Mutating a nanobody against darcynin

The target is darcynin, from Pseudomonadota: MNTAPETVTLFMLVKANRSWLDASADERQRNIATHLAPLLTQYEGALRLRYFDTEFYSARISDIWIWEAANHAVWQGFTEALRDTPFWNDFFEIKEILQGVEAQHL

The starting nanobody (VHH) is: QVQLVESGGGLVQAGGSLRLSCAASESISSLATMGWFRQAPGPEREFVATINFNFGLIYYRNSVKGRFTISRDNAKNTVYLQMNNMKPEDTAVYYCAASRWFPRERTGEYDYWGQGTQVTVSS

Predicted structure:
């Protein structure tokens, strides 16, 4: 029954929209607390996030959100919920979502 | 490699207060999360508190809510744990931990650990 973990790693490449760039610190915090934090709490232990600010390196991609999900069902459930928030529909334009596996060799 | 150095441990009477500090060798803005865990006699470290810097989210173990406060000082690259109304069951070695991920309560999700500082609460 026990096999290698089937975790999936997703690289979400986004460009911040004017609605996010022009928001105050308080507005950003309020939207995080309202829309993102509940989802991160719901998926604790099954989904984790690492966040990179890339605006100084790319005009096309302002941020990369790296997600590690326990399996594809977790990723699907999370993204279905995320799609109903301003983070998917307003604050960021999702340019690409890449799936990869950790390389063992160069 | 991130190095974490705890300080502020010691002996305190029940009902007293103590403040722990954890200094990081890098800017804490380059770390996503820092937190505190503790280990009493026994095999496992238990979660105490965590703070996520990207989103400003703070989480506490239920048994310490209202008594313990986690905070940060970005200029000093330091995270604090203020422990008030301490109880004998708070006696443990307290460890600072950090991750470049958004983890919460699970020790296996933290990449960097301090050496620990002893906290003893006398009854």
């Amino acid at each position: 029954m026990n096999t290698a973990p089937e975790t999936v790693t997703l690289f979400m490449l986004v460009k911040a929209n004017r609605s996010w760039l022009d928001a105050s610190a308080d507005e950003r915090q309020r939207n995080i607390a309202t829309h993102l934090a509940p989802l991160l709490t719901q998926y604790e232990g099954a989904l984790r996030l690492r966040y990179f600010d890339t605006e100084f390196y790319s005009a096309r991609i302002s941020d990369i959100w790296i997600w590690e999900a326990a399996n594809h069902a977790v990723w699907q459930g999370f993204t279905e919920a995320l799609r109903d928030t301003p983070f998917w529909n307003d604050f960021f334009e999702i340019k690409e979502i890449l799936q990869g596996v950790e390389a063992q060799h160069l | 490699q991130v190095q974490l150095v705890e300080s502020g441990g010691g002996l305190v009477q029940a009902g007293g207060s103590l403040r722990l500090s954890c200094a990081a060798s890098e800017s804490i803005s380059s770390l996503a999360t820092m937190g505190w865990f503790r280990q009493a006699p026994g095999p496992e470290r238990e979660f105490v508190a965590t703070i996520n810097f990207n989103f400003g989210l703070i989480y506490y173990r239920n048994s310490v809510k209202g008594r313990f406060t986690i905070s940060r000082d970005n200029a000093k690259n330091t995270v604090y744990l203020q422990m008030n109304n301490m109880k004998p069951e708070d006696t443990a070695v307290y460890y600072c931990a950090a991750s470049r991920w958004f983890p919460r309560e699970r020790t296996g999700e933290y990449d960097y650990w301090g050496q620990g500082t002893q906290v003893t609460v006398s009854s």

The site on the target combines a helical face (Q29, I32, L36, A37, L40, T41), a loop (E44, G45) and strands carrying R48 to Y51, W65, I66 and E68. The binder's CDR2 lies mainly against the helical face, while CDR3 meets the loop and strands. Numbering is sequential along each chain, with no antibody scheme. All structures and outcomes here are computed predictions, untested by experiment. Each design mutates the best one so far, which I call the reference.

We begin with Y59→K + R104→Y. Binder Y59, in CDR2, grazes target T41, and R104, in CDR3, rests against target E44. With these mutations, the binder is predicted to bind about as strongly, so neither is kept. K59 hydrogen bonds to target T41, while Y104 contacts target E44 and R48 and bonds to the L47 backbone. Extra contacts evidently need not add up to a gain.

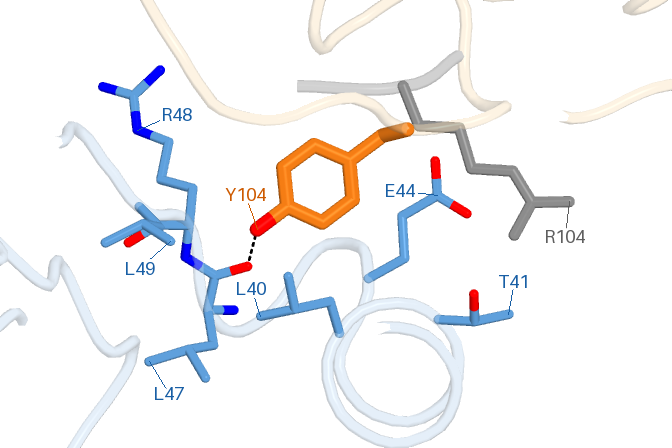
R104→Y, with the old side chain gray, the new one orange and target residues, including E44, L47 and R48, blue. Only one of the repeated predictions is pictured each time, with dashes for its possible hydrogen bonds; the text goes by what most predictions agree on, which may be fewer bonds.

Next is N54→D + E105→P. Binder N54 brushes target Y51, and E105 makes a backbone hydrogen bond with target E44 despite their like charges. This variant is predicted to bind far worse and cannot be placed reliably. Proline may disrupt that backbone interaction, though either mutation could be responsible.

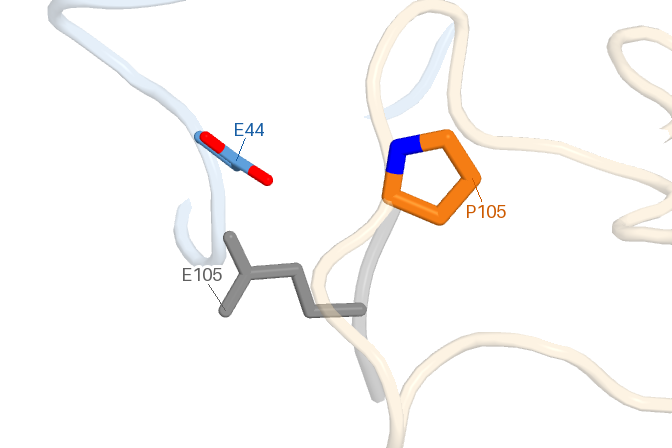
E105→P beside target E44.

E105→N alone removes the binder's negative charge next to its backbone partner, target E44. Predicted affinity turns out lower, and the binding mode is uncertain. Relieving an apparent repulsion does not help, perhaps because the glutamate supports the loop's conformation.

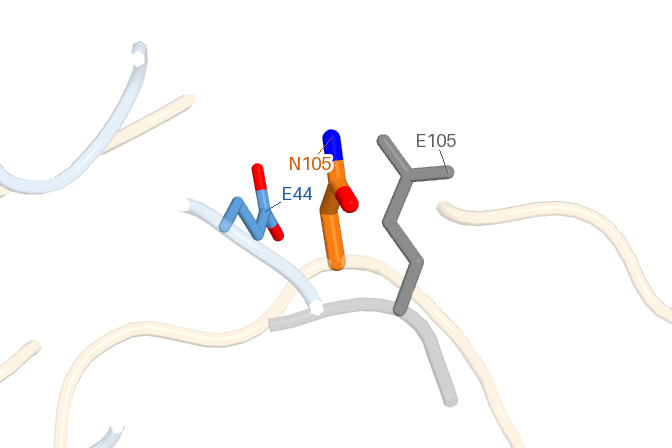
E105→N beside target E44.

N54→Q + R106→L changes binder residues that lightly touch target Y51 and lie against target G45, respectively. So mutated, the binder is expected to bind more strongly, and it becomes the reference. Q54 rests on target Y51 and hydrogen bonds to its backbone, plausibly thanks to glutamine's longer reach. L106 contacts target E44 and forms a backbone hydrogen bond with it. Binder F55 and F102 also gain contact with Y51, but the credit cannot be split between the mutations.

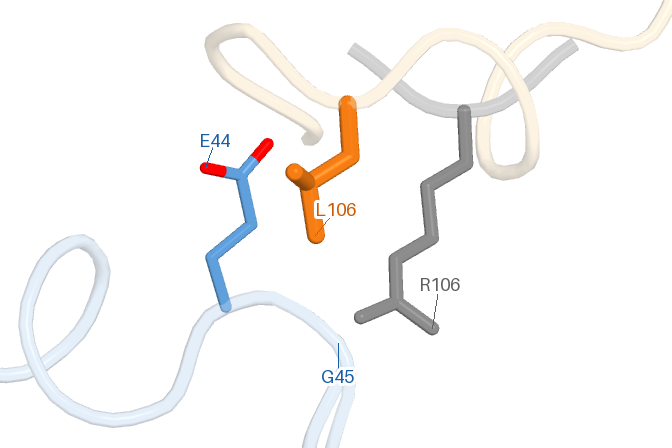
R106→L near target E44 and G45.

Q54→N + F102→Y shortens the side chain bonded to target Y51 and adds a hydroxyl to binder F102, which contacts target L49 and Y51 and pairs backbones with L49. The modelled interface binds worse. N54 still touches Y51 but loses the hydrogen bond, while Y102 keeps the backbone pairing and leans on target L40. The lost bond is a plausible cause, though it is not isolated.

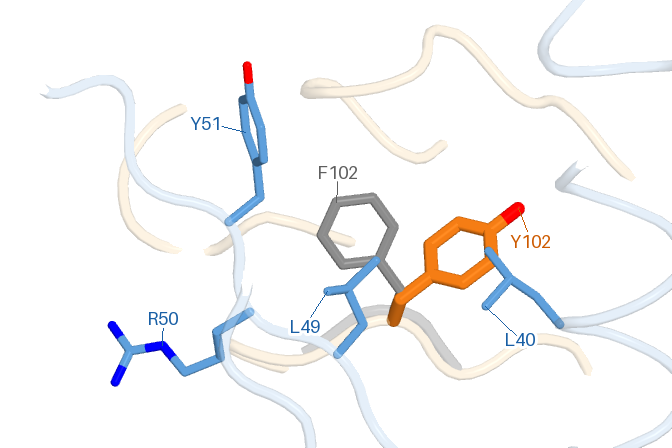
F102→Y among target L40, L49, R50 and Y51.

In R100→Y + W101→Q, binder R100 only skims target R50, whereas W101 lies across target R48, L49, R50 and E68. Computed affinity is far lower, with no dependable placement. Glutamine probably cannot replace the broad indole surface against those long side chains, although Y100 may contribute.

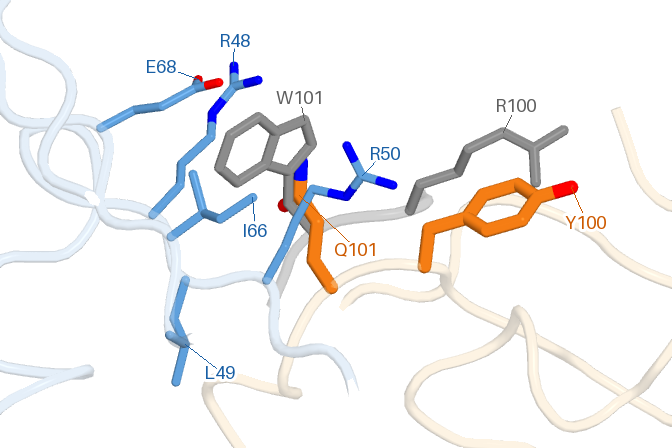
R100→Y + W101→Q with target R48, L49, R50, I66 and E68.

L57→F + L106→W enlarges two binder leucines, the first against target I32 and A37, the second against target E44. This binder is predicted to bind much less strongly, and its pose is unresolved. One or both rings may be too bulky.

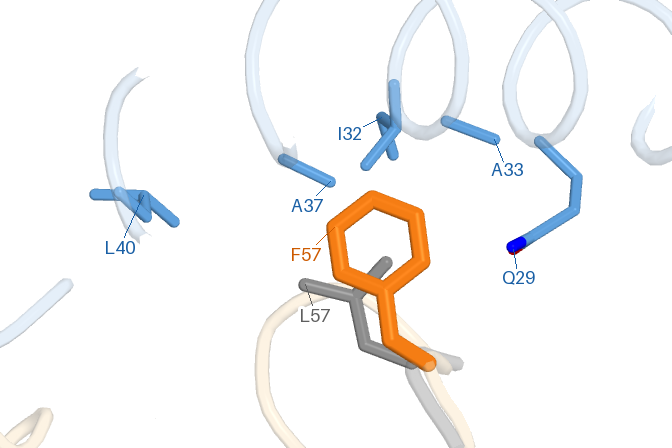
L57→F laid onto the reference pose, near target I32, A33 and A37.

Now take F55→Y + R104→N. Binder F55 sits among target I32, L36, L49, Y51 and W65, and R104 hydrogen bonds to target T41 and, through backbone, E44. The variant is expected to bind far worse, and no trustworthy complex emerges. A hydroxyl may be costly in that greasy pocket, and shortening residue 104 could add to the loss.

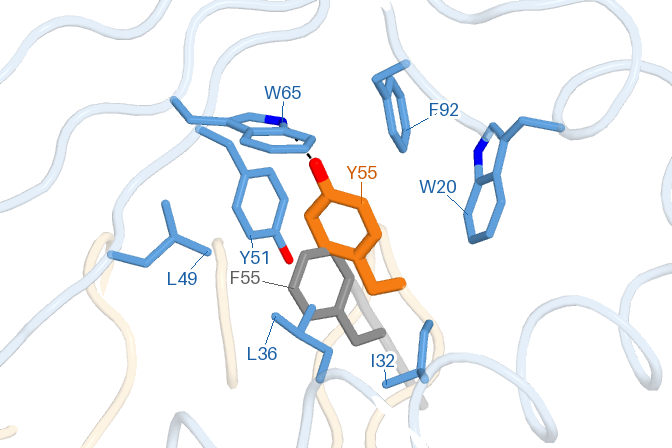
F55→Y among target I32, L36, L49, Y51 and W65.

W101→D + E109→H replaces the binder tryptophan covering target R48 to R50 and E68, plus a glutamate in marginal contact with target G45 and R48. Predicted affinity falls steeply, leaving no clear binding mode. Loss of the aromatic surface is again a likely factor.

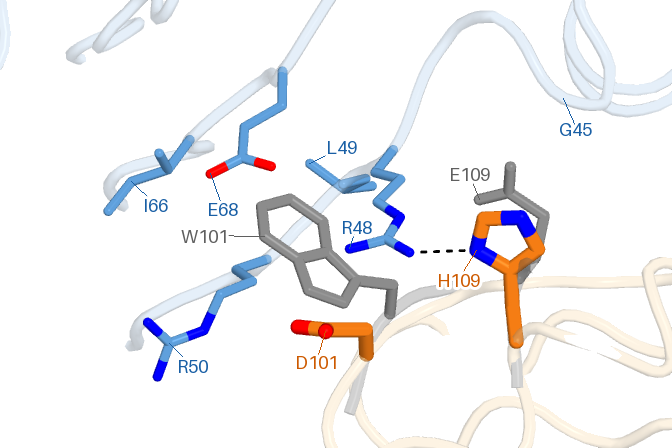
W101→D + E109→H near target G45, R48, R50 and E68.

Y59→E + W101→D pairs the same tryptophan replacement with a change at binder Y59, which grazes target A37 and T41. The binder is predicted to bind less strongly. E59 finds no lasting partner, while D101 forms a salt bridge with target R48 but gives up L49, R50 and E68. A charge pair seems a poor substitute for broad packing.

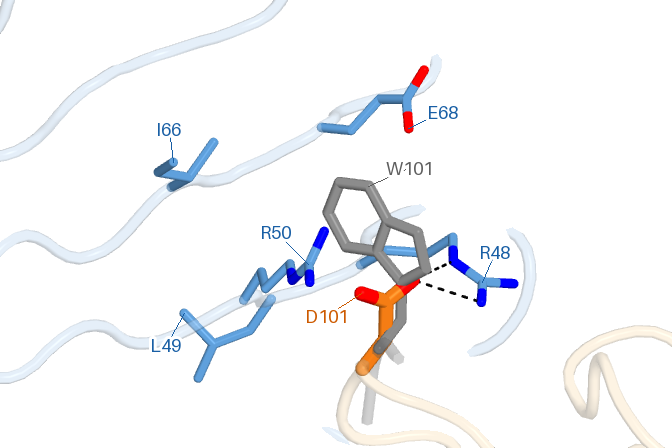
W101→D with target R48, L49, R50 and E68.

P103→A changes a CDR3 proline that just reaches target E44. The modelled interface binds far better, and this becomes the reference. A103 has no persistent target contact, so direct contacts do not explain the gain. Removing proline's constraint may let the loop settle differently: binder F102 trades side-chain contact with target L49 for L40, and R100 moves close to target R50.

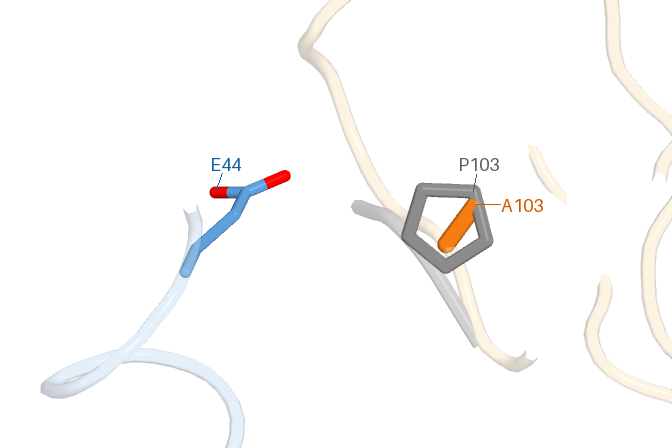
P103→A near target E44.

L106→P puts proline where a binder leucine rests against target E44. Computed affinity turns out lower. P106 still touches E44, so the contacts offer no explanation, but a more restricted backbone might.

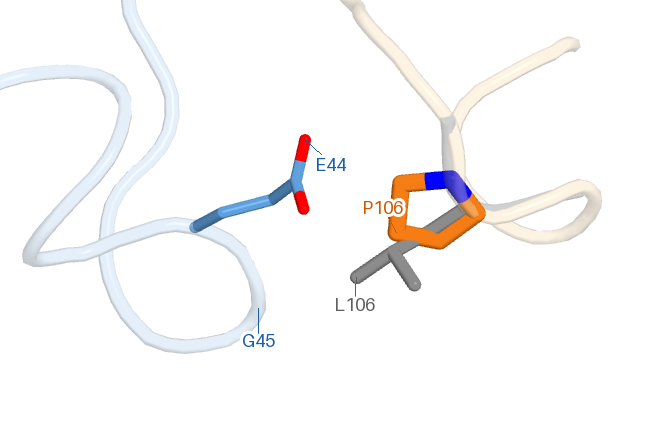
L106→P beside target E44 and G45.

In F55→M + F102→Y, binder F55 contacts target I32, L36, L49 and W65 and has a backbone bond to Q29, while F102 touches target L40 and pairs with the L49 backbone. The mutated binder is expected to bind more strongly and becomes the reference. M55 nestles among target I32, L36, L40 and W65, and Y102 contacts both L40 and L49 with its backbone pairing intact. Flexible methionine may fit the pocket better or make room for tyrosine. Since Y102 also appeared in a poorer design, its value may depend on its neighbours.

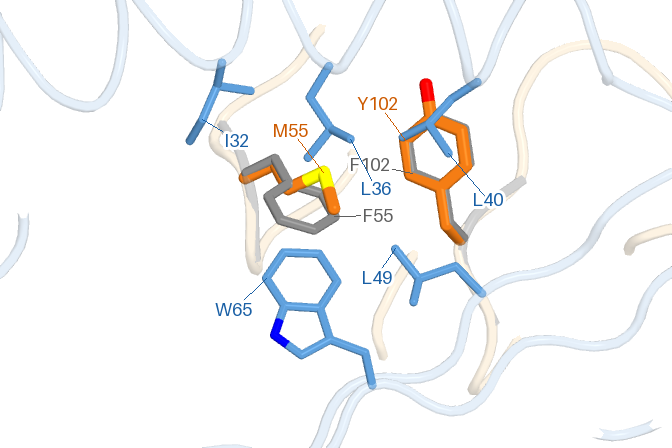
F55→M + F102→Y among target I32, L36, L40, L49 and W65.

Y59→N + S99→W alters the binder tyrosine bordering target A37 and T41 and a serine hydrogen bonded to target R48. This variant is predicted to bind far worse, with no settled pose. Tryptophan may crowd a spot that suits a small polar residue, although N59 cannot be cleared of blame.

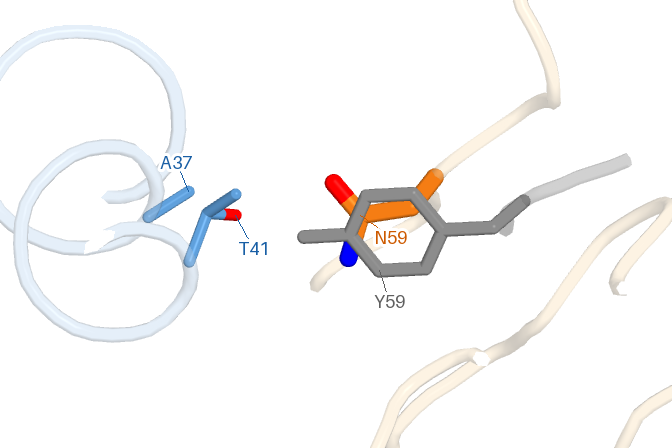
Y59→N near target A37 and T41.

With R100→K + D111→R, the old binder R100 lies against target R50 despite their like charges, and D111 forms a salt bridge with target R48. Predicted affinity is far lower, and the pose shifts. K100 makes a backbone hydrogen bond with R48, R111 has no stable partner, and binder W101 loses target L49 and R50. Reversing the charge opposite R48 is a likely contributor.

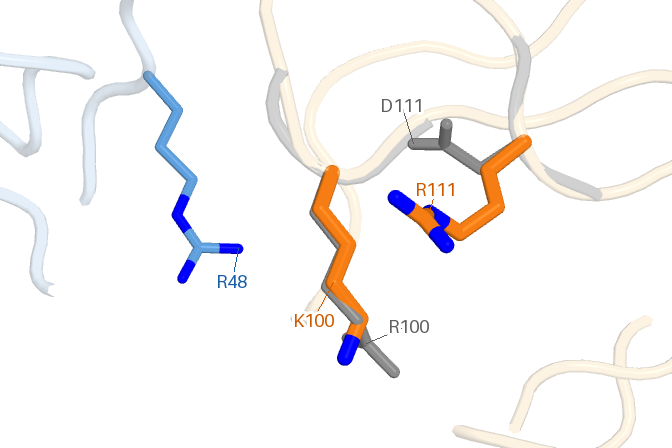
R100→K + D111→R near target R48, with the old binder laid onto the new pose.

S99→Q + R104→H changes the binder serine bonded to target R48 and the arginine now salt bridged to target E44. The binder is expected to bind much less strongly and cannot be positioned with confidence. Glutamine may be too long for its spot, and mostly neutral histidine is unlikely to preserve the salt bridge.

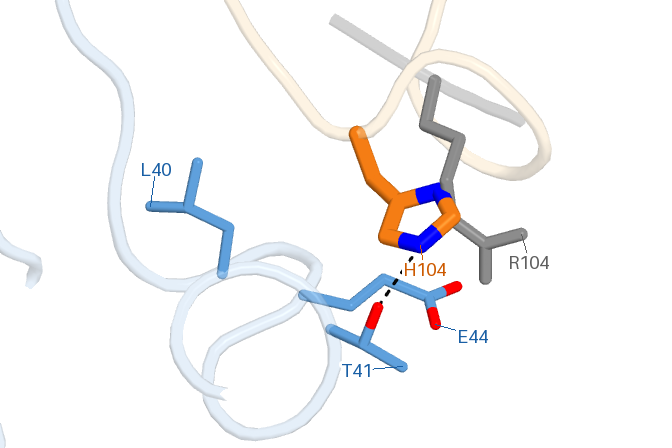
R104→H near target L40, T41 and E44.

In G56→P + L57→K, binder G56 has a backbone hydrogen bond with target Q29, and L57 sits against target I32 and A37. The modelled interface binds far worse, and its geometry is uncertain. Proline could distort the CDR2 turn, while lysine brings charge to a nonpolar patch.

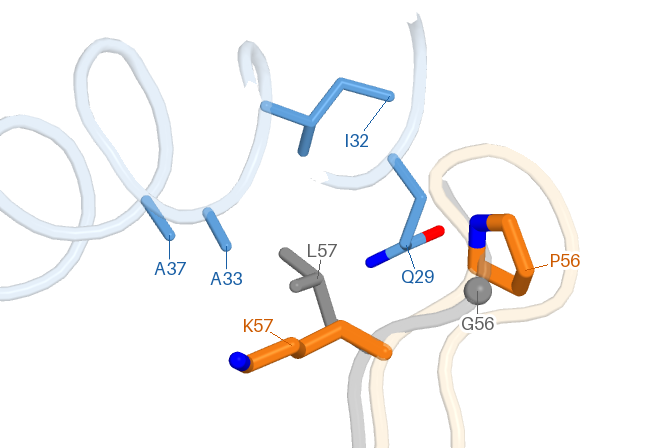
G56→P + L57→K laid onto the reference pose, near target Q29, I32, A33 and A37.

Y59→H + R100→G changes the binder tyrosine skirting target A37 and T41 and removes the side chain lying along target R50. Computed affinity is far lower, and the binder shifts. H59 makes no consistent contact, and G100 forms a backbone hydrogen bond with R50. The arginine's packing may matter more than its unfavourable charge.

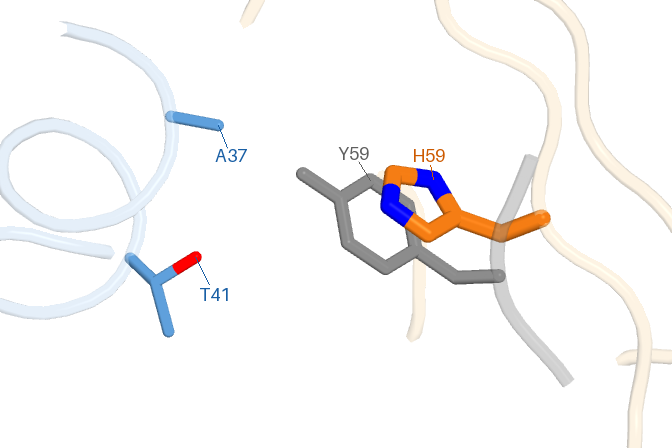
Y59→H near target A37 and T41.

I28→L changes a CDR1 residue with no sustained target contact. The binder is predicted to bind about as strongly, and the reference stays. L28 also stays off the target, which probably explains the indifference.

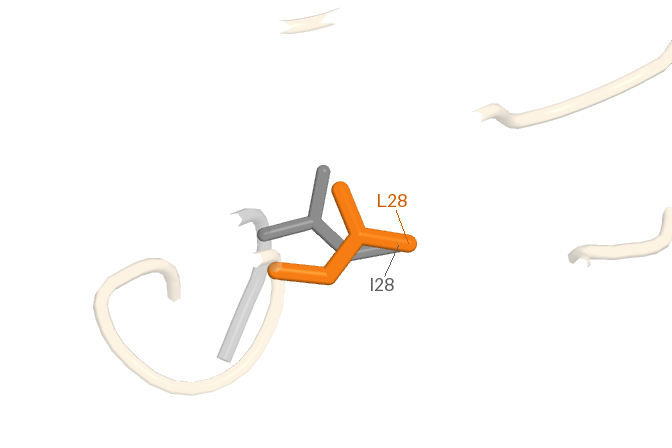
I28→L, with no target residue close enough to draw.

The best design carries N54→Q + F55→M + F102→Y + P103→A + R106→L. It has a confidently modelled interface and is predicted to bind far better than the start: QVQLVESGGGLVQAGGSLRLSCAASESISSLATMGWFRQAPGPEREFVATINFQMGLIYYRNSVKGRFTISRDNAKNTVYLQMNNMKPEDTAVYYCAASRWYARELTGEYDYWGQGTQVTVSS

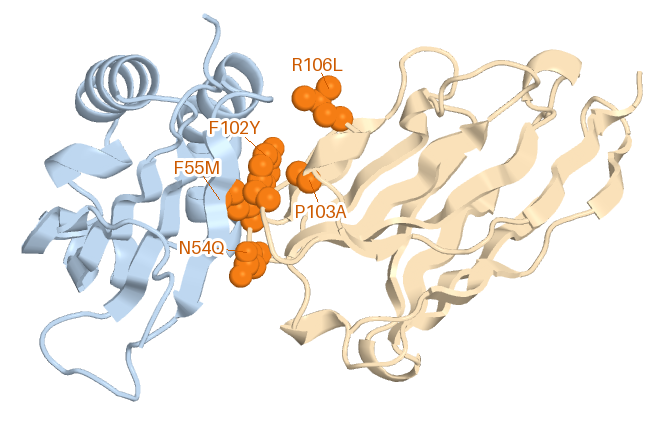
The final complex, with the target pale blue, the binder pale orange and the mutated side chains as orange spheres.

In the binder's CDR2, the predictions favor Q54 reaching the target Y51 backbone, a nonpolar M55 in the pocket lined by target I32, L36, L40 and W65, and G56 and L57 along the helix. In CDR3, they favor W101 spread over the target strands and an aromatic residue at 102 pairing backbones with target L49. Around these, a small polar S99 and an acidic D111 hold target R48, binder R100 lies along target R50, and binder R104, E105 and L106 gather around target E44. Alanine in place of proline at binder position 103 is the clearest single gain.

The predictions argue against replacing binder W101 with a small polar residue, adding bulk at 57 or 99, putting proline at 56, 105 or 106, or reversing the charge at 111, though much of that evidence comes from paired mutations. They also favor leaving binder R100 and E105 alone: both sit beside like charges, yet every design that changes either is predicted to bind worse.